How does a binder grip a greasy patch of helix edged by polar loops? Nonpolar side chains gain from being buried, while polar groups need new partners once water is pushed aside. That is the problem at this site on an XRE family transcriptional regulator from Pantoea.

The target: MDEHESVGRFLASLLAEYDMSVDKFCRRSGLREHEVRLILRDVMTVTPALAEKLGRVLYSPGFWLVRQAMSELRKLSHDS

The starting binder, a nanobody: EVQLVESGGGLVQAGGSLRLSCVASGITVETSPLAWYRQPPGNERDWVATILLELTFYADSVKGRFTVSRDNAKNTLYLQMNSLEPEDTATYYCWDDIEQIWGQGTLVTVSS

Folding the sequences together gives this model.
């Protein structure tokens, strides 16, 4: 769970593991390329709408929401 | 071998309540990312809720009406469904995100 701390790094590792291009991932998930690239850069927060699309291909929508929440909680404990 | 077995489905009137159970073997419910999905007749499976440790998330359509929980001693996941609507009619499935395993499903029919 903590191997890839950020959501973006975790997604990148999964695409590499499955040998899946960004283009193929977009086609399977329904995400646009710019959305995927922003998620990979940790610029875009995974909203319920984005989680639904991620979960079509990888894991489930709730899994991505959990991972986003864990990332936010980790940031709060460091900043506080 | 990982197995998930759902139960508790049935016929209920709109406004009613049901509690579904998912008994797991081969995994530990307490530490597994587990979800409920549902498949309405003639439609695809839709995500309903997820639990991992202290974190829970719900689809907008069920938020405030459904509660996911677990009993670690019985290695069982629950879905408490309140204020049921005809649109909640579906086969409900338990899902393990890590093992990528489905249960057999339990049918919930909500009559108007």
């Amino acid at each position: 769970m903590d191997e890839h701390e950020s959501v973006g790094r975790f997604l990148a590792s999964l695409l590499a593991e499955y040998d899946m291009s960004v283009d193929k991932f977009c086609r399977r998930s329904g995400l646009r390329e710019h959305e995927v690239r922003l998620i990979l850069r940790d610029v875009m927060t995974v909203t319920p709408a984005l989680a639904e699309k991620l979960g079509r291909v990888l894991y489930s929508p709730g899994f991505w929401l959990v991972r986003q929440a864990m990332s936010e909680l980790r940031k709060l404990s460091h900043d506080s | 071998e990982v197995q998930l077995v759902e139960s508790g489905g049935g016929l209920v009137q709109a406004g009613g309540s049901l509690r579904l159970s998912c008994v797991a073997s081969g995994i530990t419910v307490e530490t597994s990312p587990l979800a409920w999905y549902r498949q309405p007749p003639g439609n695809e499976r839709d995500w309903v809720a997820t639990i991992l440790l202290e974190l829970t998330f719900y689809a907008d359509s069920v938020k405030g009406r459904f509660t996911v929980s677990r009993d670690n001693a019985k290695n069982t996941l629950y879905l408490q469904m309140n204020s049921l609507e005809p649109e909640d009619t579906a086969t409900y499935y338990c899902w393990d995100d890590i093992e990528q395993i489905w249960g057999q499903g339990t049918l919930v029919t909500v009559s108007s």

Residues are numbered sequentially along each chain, not by an antibody scheme, and every replacement is made in the binder. All structures and binding outcomes here are computed predictions, not measurements.

## Candidate 1

Q: Does Leu55 to Phe, in CDR2, favour or disfavour predicted binding?

A: It favours it. Leucine touches target Val66 and Met70; phenylalanine keeps both and adds Ala69 and Leu73. The broader ring probably buries more of this nonpolar helix face. This becomes the working design.

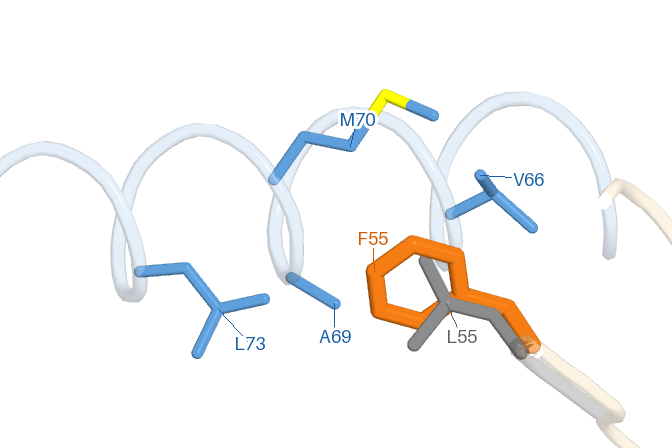
Leu55 to Phe beside target Val66, Ala69, Met70 and Leu73, with the old side chain gray, the new one orange and the target's residues blue. In every panel, a dashed line is a polar contact in that particular model; a bond that most other predictions lack is treated as absent in the text.

## Candidate 2

Q: True or false: Leu52 to Val with Phe57 to Tyr, both in CDR2, changes predicted binding very little.

A: False; it deteriorates sharply, with no reliable pose. Leu52 rests on target Val66, and Phe57 on target Leu65, Val66 and Ala69. Valine's shorter reach or tyrosine's hydroxyl could be responsible.

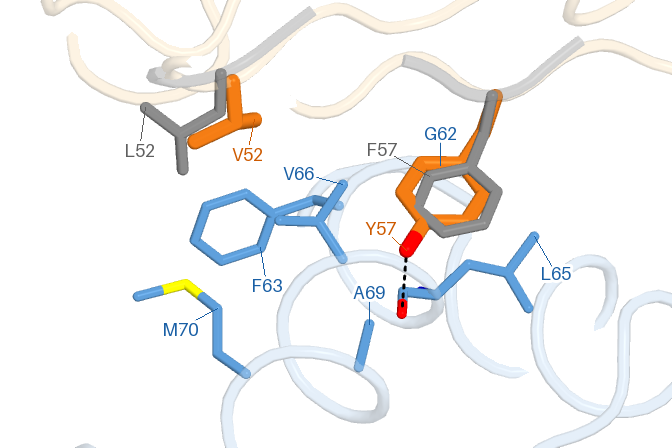
Leu52 to Val and Phe57 to Tyr near target Leu65, Val66 and Ala69.

## Candidate 3

Q: Up, down or flat: predicted binding after Asp97 to Val, in CDR3?

A: Far down, with no dependable placement. Aspartate lies against target Tyr59 and Phe63 and hydrogen-bonds to both the backbone and side chain of target Ser60. Valine's side chain cannot make those bonds, which likely explains the loss.

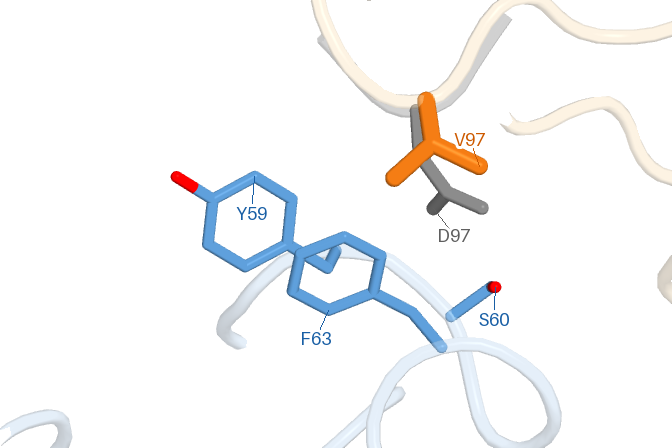
Asp97 to Val, laid onto the earlier pose, near target Tyr59, Ser60 and Phe63.

## Candidate 4

Q: How does Pro33 to Tyr, in CDR1, with Asp97 to Glu change predicted binding?

A: It boosts it. Tyr33 keeps proline's contact with target Phe63 and adds Val66. Glu97 leaves target Tyr59 but preserves both bonds to Ser60. Binder Trp47 and Thr50 now engage that serine too, and binder Trp95 meets target Tyr59. Neither replacement can claim sole credit; both enter the working design.

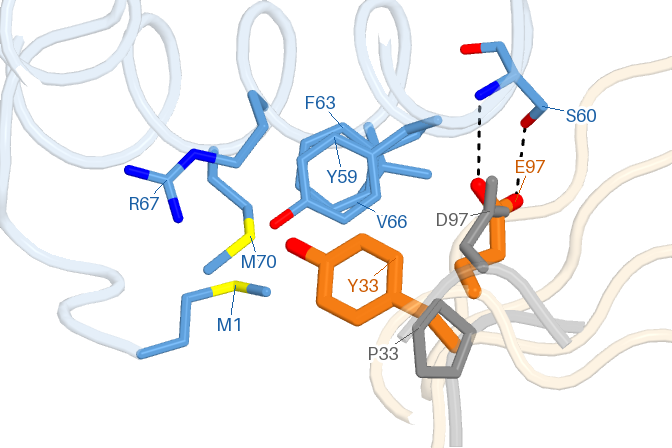
Pro33 to Tyr and Asp97 to Glu near target Ser60, Phe63 and Val66.

## Candidate 5

Q: Does Thr50 to Val with Phe57 to Val, both in CDR2, favour or disfavour predicted binding?

A: It strongly disfavours it, leaving the pose uncertain. Thr50 sits against target Gly62 and hydrogen-bonds to Ser60, while Phe57 covers target Leu65 and Val66. The valines remove a hydroxyl and a ring, and either may matter.

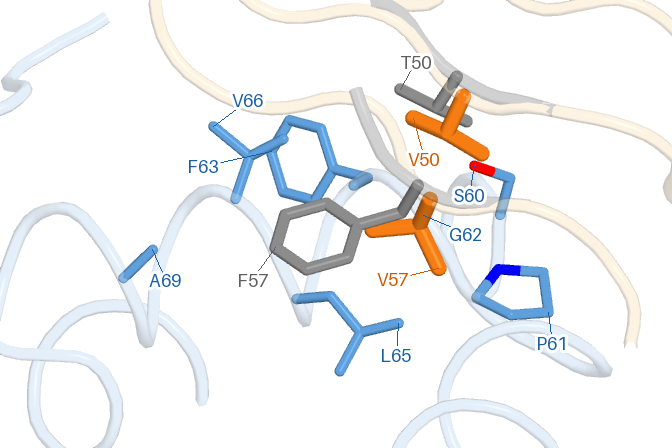
Thr50 to Val and Phe57 to Val, laid onto the earlier pose, near target Ser60, Gly62, Leu65 and Val66.

## Candidate 6

Q: True or false: Tyr33 to Ile barely changes predicted binding.

A: False; it deteriorates greatly, and no convincing complex emerges. Tyrosine spans target Phe63 and Val66. Isoleucine, branched near the backbone, may fit that space poorly; since proline works there earlier, losing the aromatic ring may be only part of it.

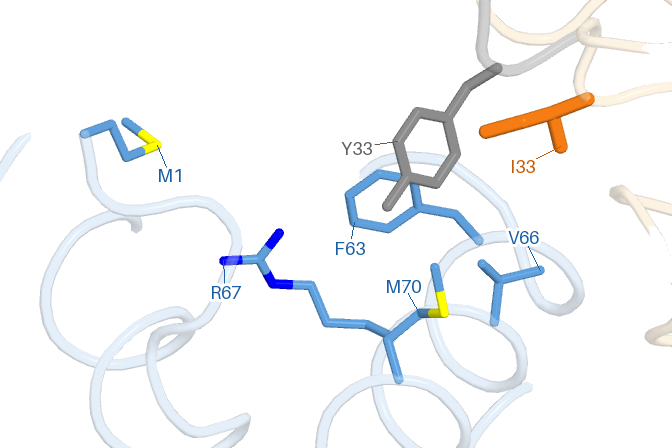
Tyr33 to Ile near target Phe63 and Val66.

## Candidate 7

Q: Up, down or flat: predicted binding after Thr50 to Tyr with Glu97 to Val?

A: Steeply down, without a trustworthy pose. Both original residues hydrogen-bond to target Ser60. Valine at 97 is already costly alone, so tyrosine's own effect stays unknown.

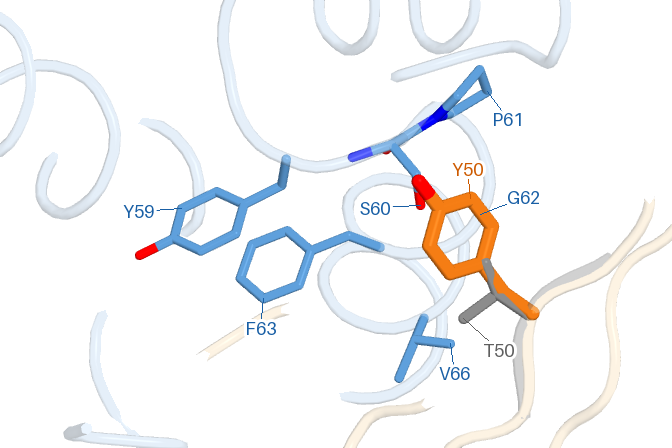
Thr50 to Tyr, laid onto the earlier pose, near target Ser60 and Gly62.

## Candidate 8

Q: What does Phe55 to Ile do to predicted binding?

A: It erodes it. Isoleucine retains target Val66 but loses Ala69, Met70 and Leu73. Being nonpolar seems insufficient here without the reach to extend along the helix.

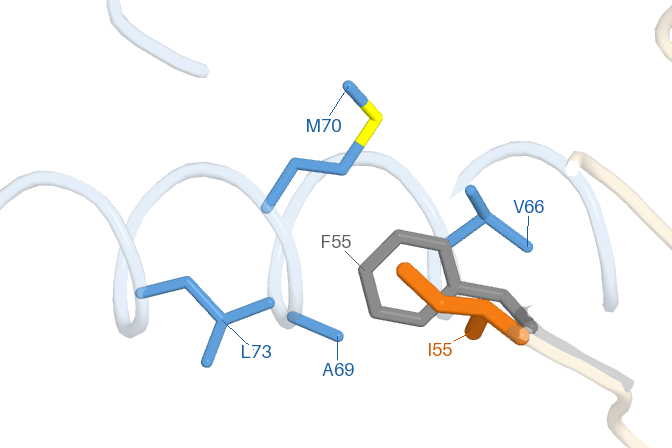
Phe55 to Ile beside target Val66, Ala69, Met70 and Leu73.

## Candidate 9

Q: Does Tyr33 to Leu with Phe57 to Trp favour or disfavour predicted binding?

A: It disfavours it. Leu33 keeps target Val66 but loses Phe63, while Trp57 touches target Leu65 and Val66 as before. The binder shifts, pulling its framework residues Tyr37 and Trp47 off target Ser60. Trp47 finds other partners, apparently without making up the difference.

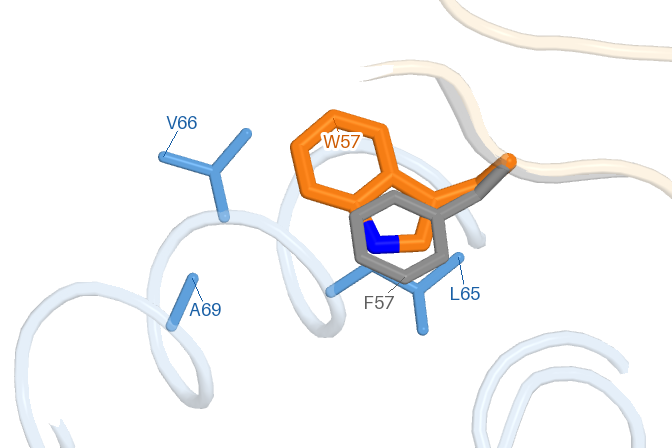
Phe57 to Trp, with the old binder laid onto the new pose, near target Leu65, Val66 and Ala69.

## Candidate 10

Q: True or false: Thr50 to Lys with Phe57 to Ile has little effect on predicted binding.

A: False; it deteriorates badly, and the binder has no clear placement. Lysine brings a long, charged chain where threonine nestles against target Gly62, and isoleucine removes the ring from target Leu65 and Val66. Either could spoil the fit.

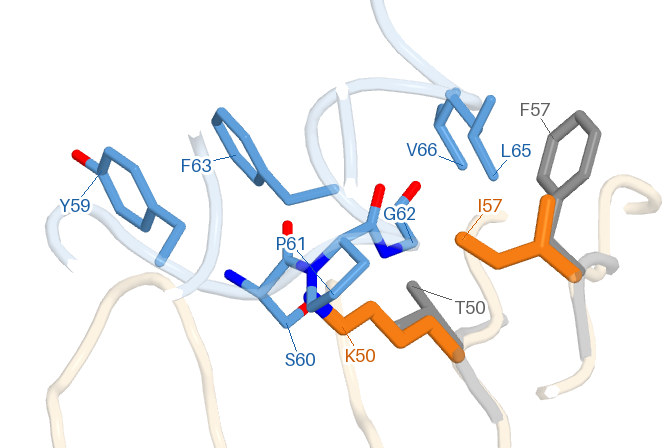
Thr50 to Lys and Phe57 to Ile, laid onto the earlier pose, near target Ser60, Gly62, Leu65 and Val66.

## Candidate 11

Q: Up, down or flat: predicted binding after Leu52 to Tyr with Glu99 to Arg, in CDR3?

A: Up. Tyr52 adds target Met70 to leucine's contact with Val66. Position 99 makes no lasting contact either way, so wider packing is the visible explanation, though the charge reversal may contribute. Both join the working design.

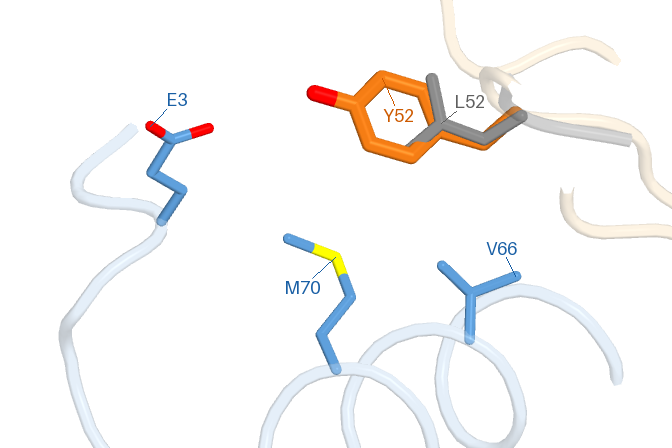
Leu52 to Tyr near target Glu3, Val66 and Met70.

## Candidate 12

Q: How does Tyr52 to Gly alter predicted binding?

A: It erodes it severely, and no firm pose remains. Glycine has no side chain to cover target Val66 and Met70, and it may also loosen CDR2.

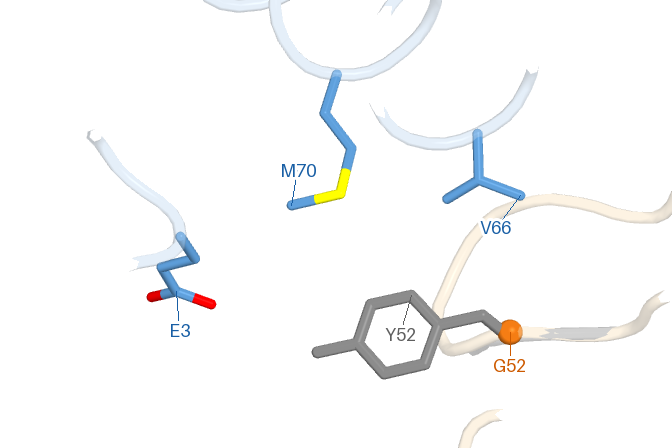
Tyr52 to Gly, laid onto the earlier pose, near target Glu3, Val66 and Met70.

## Candidate 13

Q: Does Tyr33 to Phe with Ile98 to Lys, in CDR3, favour or disfavour predicted binding?

A: It disfavours it. Phe33 keeps tyrosine's contacts with target Phe63 and Val66. Lys98 trades packing on target Met1, Tyr59 and Phe63 for a salt bridge with Glu3. That is plausibly a poor exchange, though the missing hydroxyl at 33 could also count.

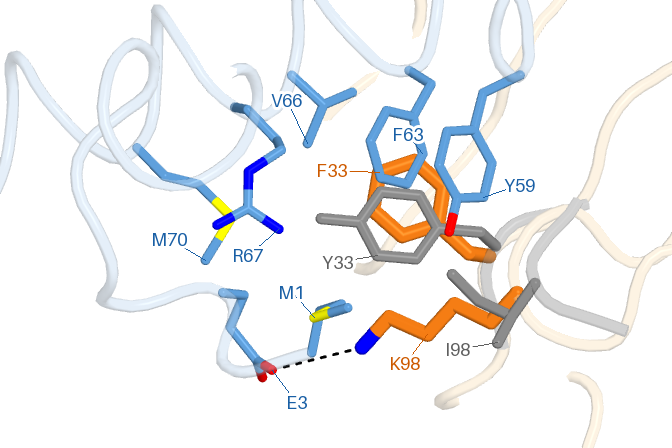
Tyr33 to Phe and Ile98 to Lys near target Met1, Glu3, Tyr59, Phe63 and Val66.

## Candidate 14

Q: True or false: Tyr33 to Pro with Glu97 to Gln hardly changes predicted binding.

A: False; it deteriorates steeply. The binder shifts, and Pro33 touches target Met70 in place of Phe63. Gln97 bonds to the backbone of target Phe63 instead of Ser60, and binder Thr50 loses that serine too. Binder Tyr37 gains a bond to it, seemingly too little to compensate.

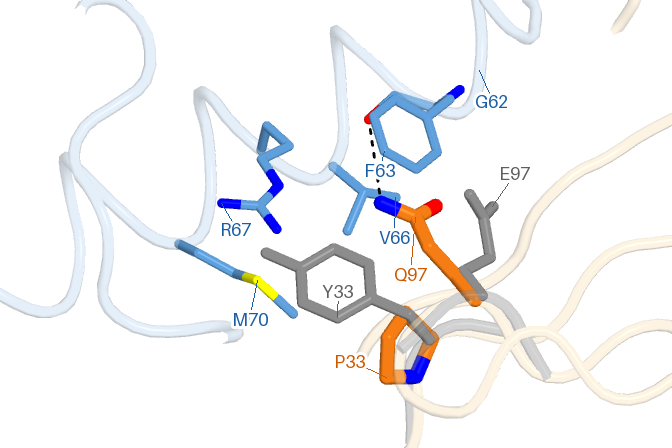
Tyr33 to Pro and Glu97 to Gln, with the old binder laid onto the new pose, near target Phe63, Val66 and Met70.

## Candidate 15

Q: Up, down or flat: predicted binding after Glu97 to Gln with Ile98 to Leu?

A: Down. Leu98 keeps isoleucine's target partners, while Gln97 holds the side chain of target Ser60 but loses its backbone. Binder Tyr37 gains a bond to the backbone of target Tyr59. A neutral amide may anchor less well than a carboxylate, though leucine's effect is not separated out.

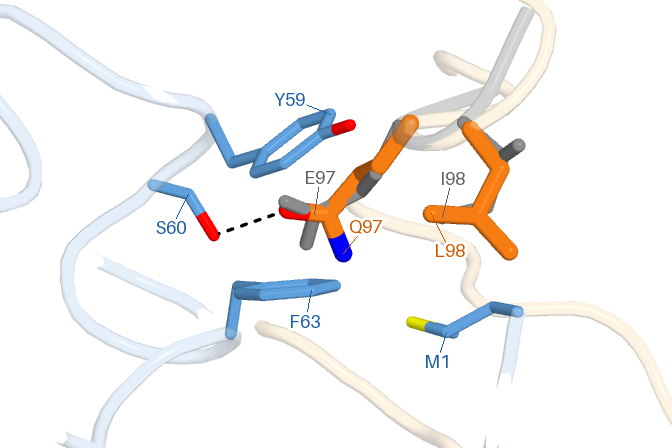
Glu97 to Gln and Ile98 to Leu near target Met1, Tyr59, Ser60 and Phe63.

## Candidate 16

Q: What does Phe55 to Leu with Glu97 to Asp do to predicted binding?

A: It leaves it about as is. Leu55 loses only target Leu73, and Asp97 keeps both bonds to target Ser60 while adding Tyr59. Binder Tyr33 gains a bond to target Glu3, as Thr50 loses its bond to the serine and some packing elsewhere lapses. Gains and losses may cancel, and the working design stays.

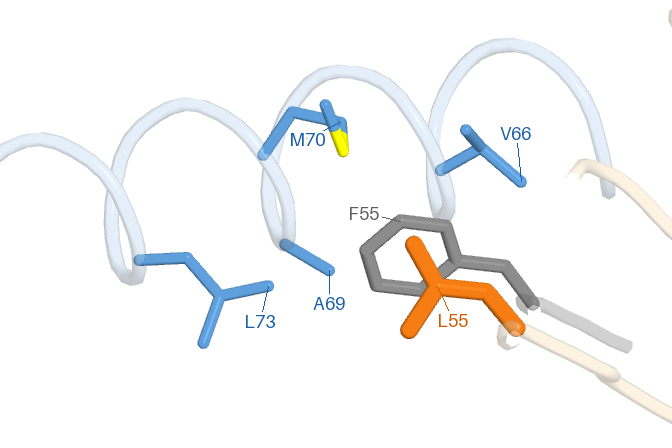
Phe55 to Leu beside target Val66, Ala69, Met70 and Leu73.

## Candidate 17

Q: Does Thr50 to His favour or disfavour predicted binding?

A: It heavily disfavours it, with no credible pose. Histidine can hydrogen-bond, but its ring is probably too bulky for threonine's place against target Ser60 and Gly62.

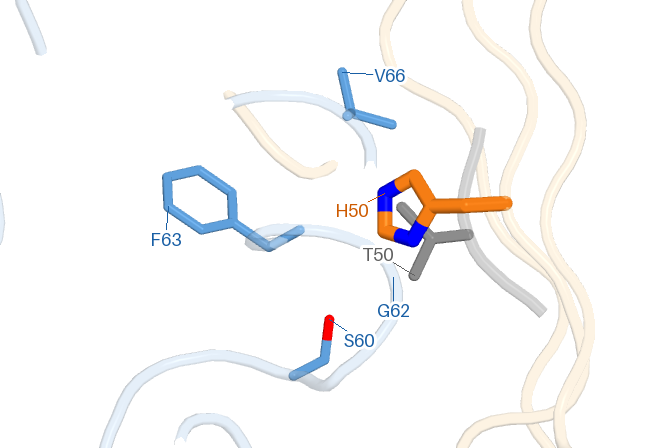
Thr50 to His near target Ser60, Gly62, Phe63 and Val66.

## Candidate 18

Q: True or false: Tyr52 to Leu with Glu97 to Tyr changes predicted binding very little.

A: False; it deteriorates drastically, leaving the placement unresolved. Leucine at 52 serves in earlier designs, so suspicion falls mainly on Tyr97, which removes the carboxylate bonded to target Ser60.

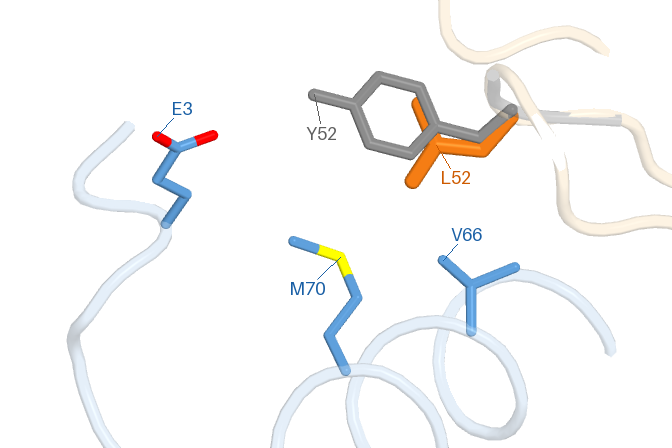
Tyr52 to Leu, laid onto the earlier pose, near target Glu3, Val66 and Met70.

## What this target wants

The best design is candidate 11, carrying Pro33 to Tyr, Leu52 to Tyr, Leu55 to Phe, Asp97 to Glu and Glu99 to Arg. Its interface is modelled with confidence, and it is predicted to bind far better than the start.

Its sequence: EVQLVESGGGLVQAGGSLRLSCVASGITVETSYLAWYRQPPGNERDWVATIYLEFTFYADSVKGRFTVSRDNAKNTLYLQMNSLEPEDTATYYCWDEIRQIWGQGTLVTVSS

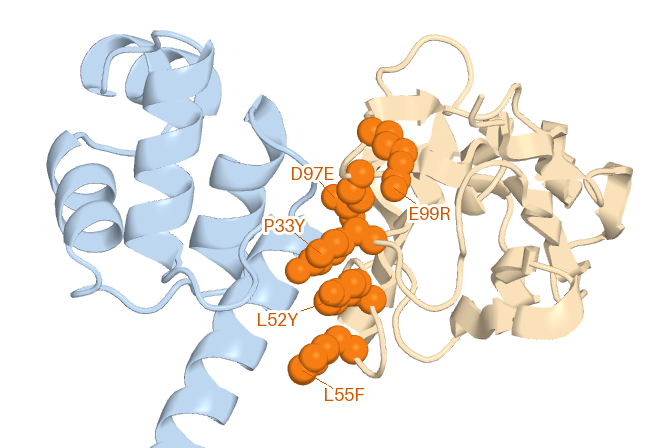
The final complex, with the target pale blue, the binder pale orange and side chains that differ from the start as orange spheres.

The predictions favour broad side chains over the target's helical face from Phe63 to Leu73: binder Tyr33, Tyr52, Phe55 and Phe57, all meeting target Val66. Leucine at 55 can serve in some settings. Binder Ile98 supplies nonpolar cover for target Met1, Tyr59 and Phe63, supported by Trp95, while Tyr37 and Trp47 rest around target Ser60.

At that serine, the predictions favour a carboxylate at binder position 97, either Glu or Asp, and the compact Thr50 beside target Gly62. They argue against valine at 97, histidine at 50, glycine at 52 and isoleucine at 33 or 55. With less certainty, because the replacements come in pairs, they also discourage replacing Phe57, putting glutamine or tyrosine at 97, or giving up packing at 98 for a salt bridge.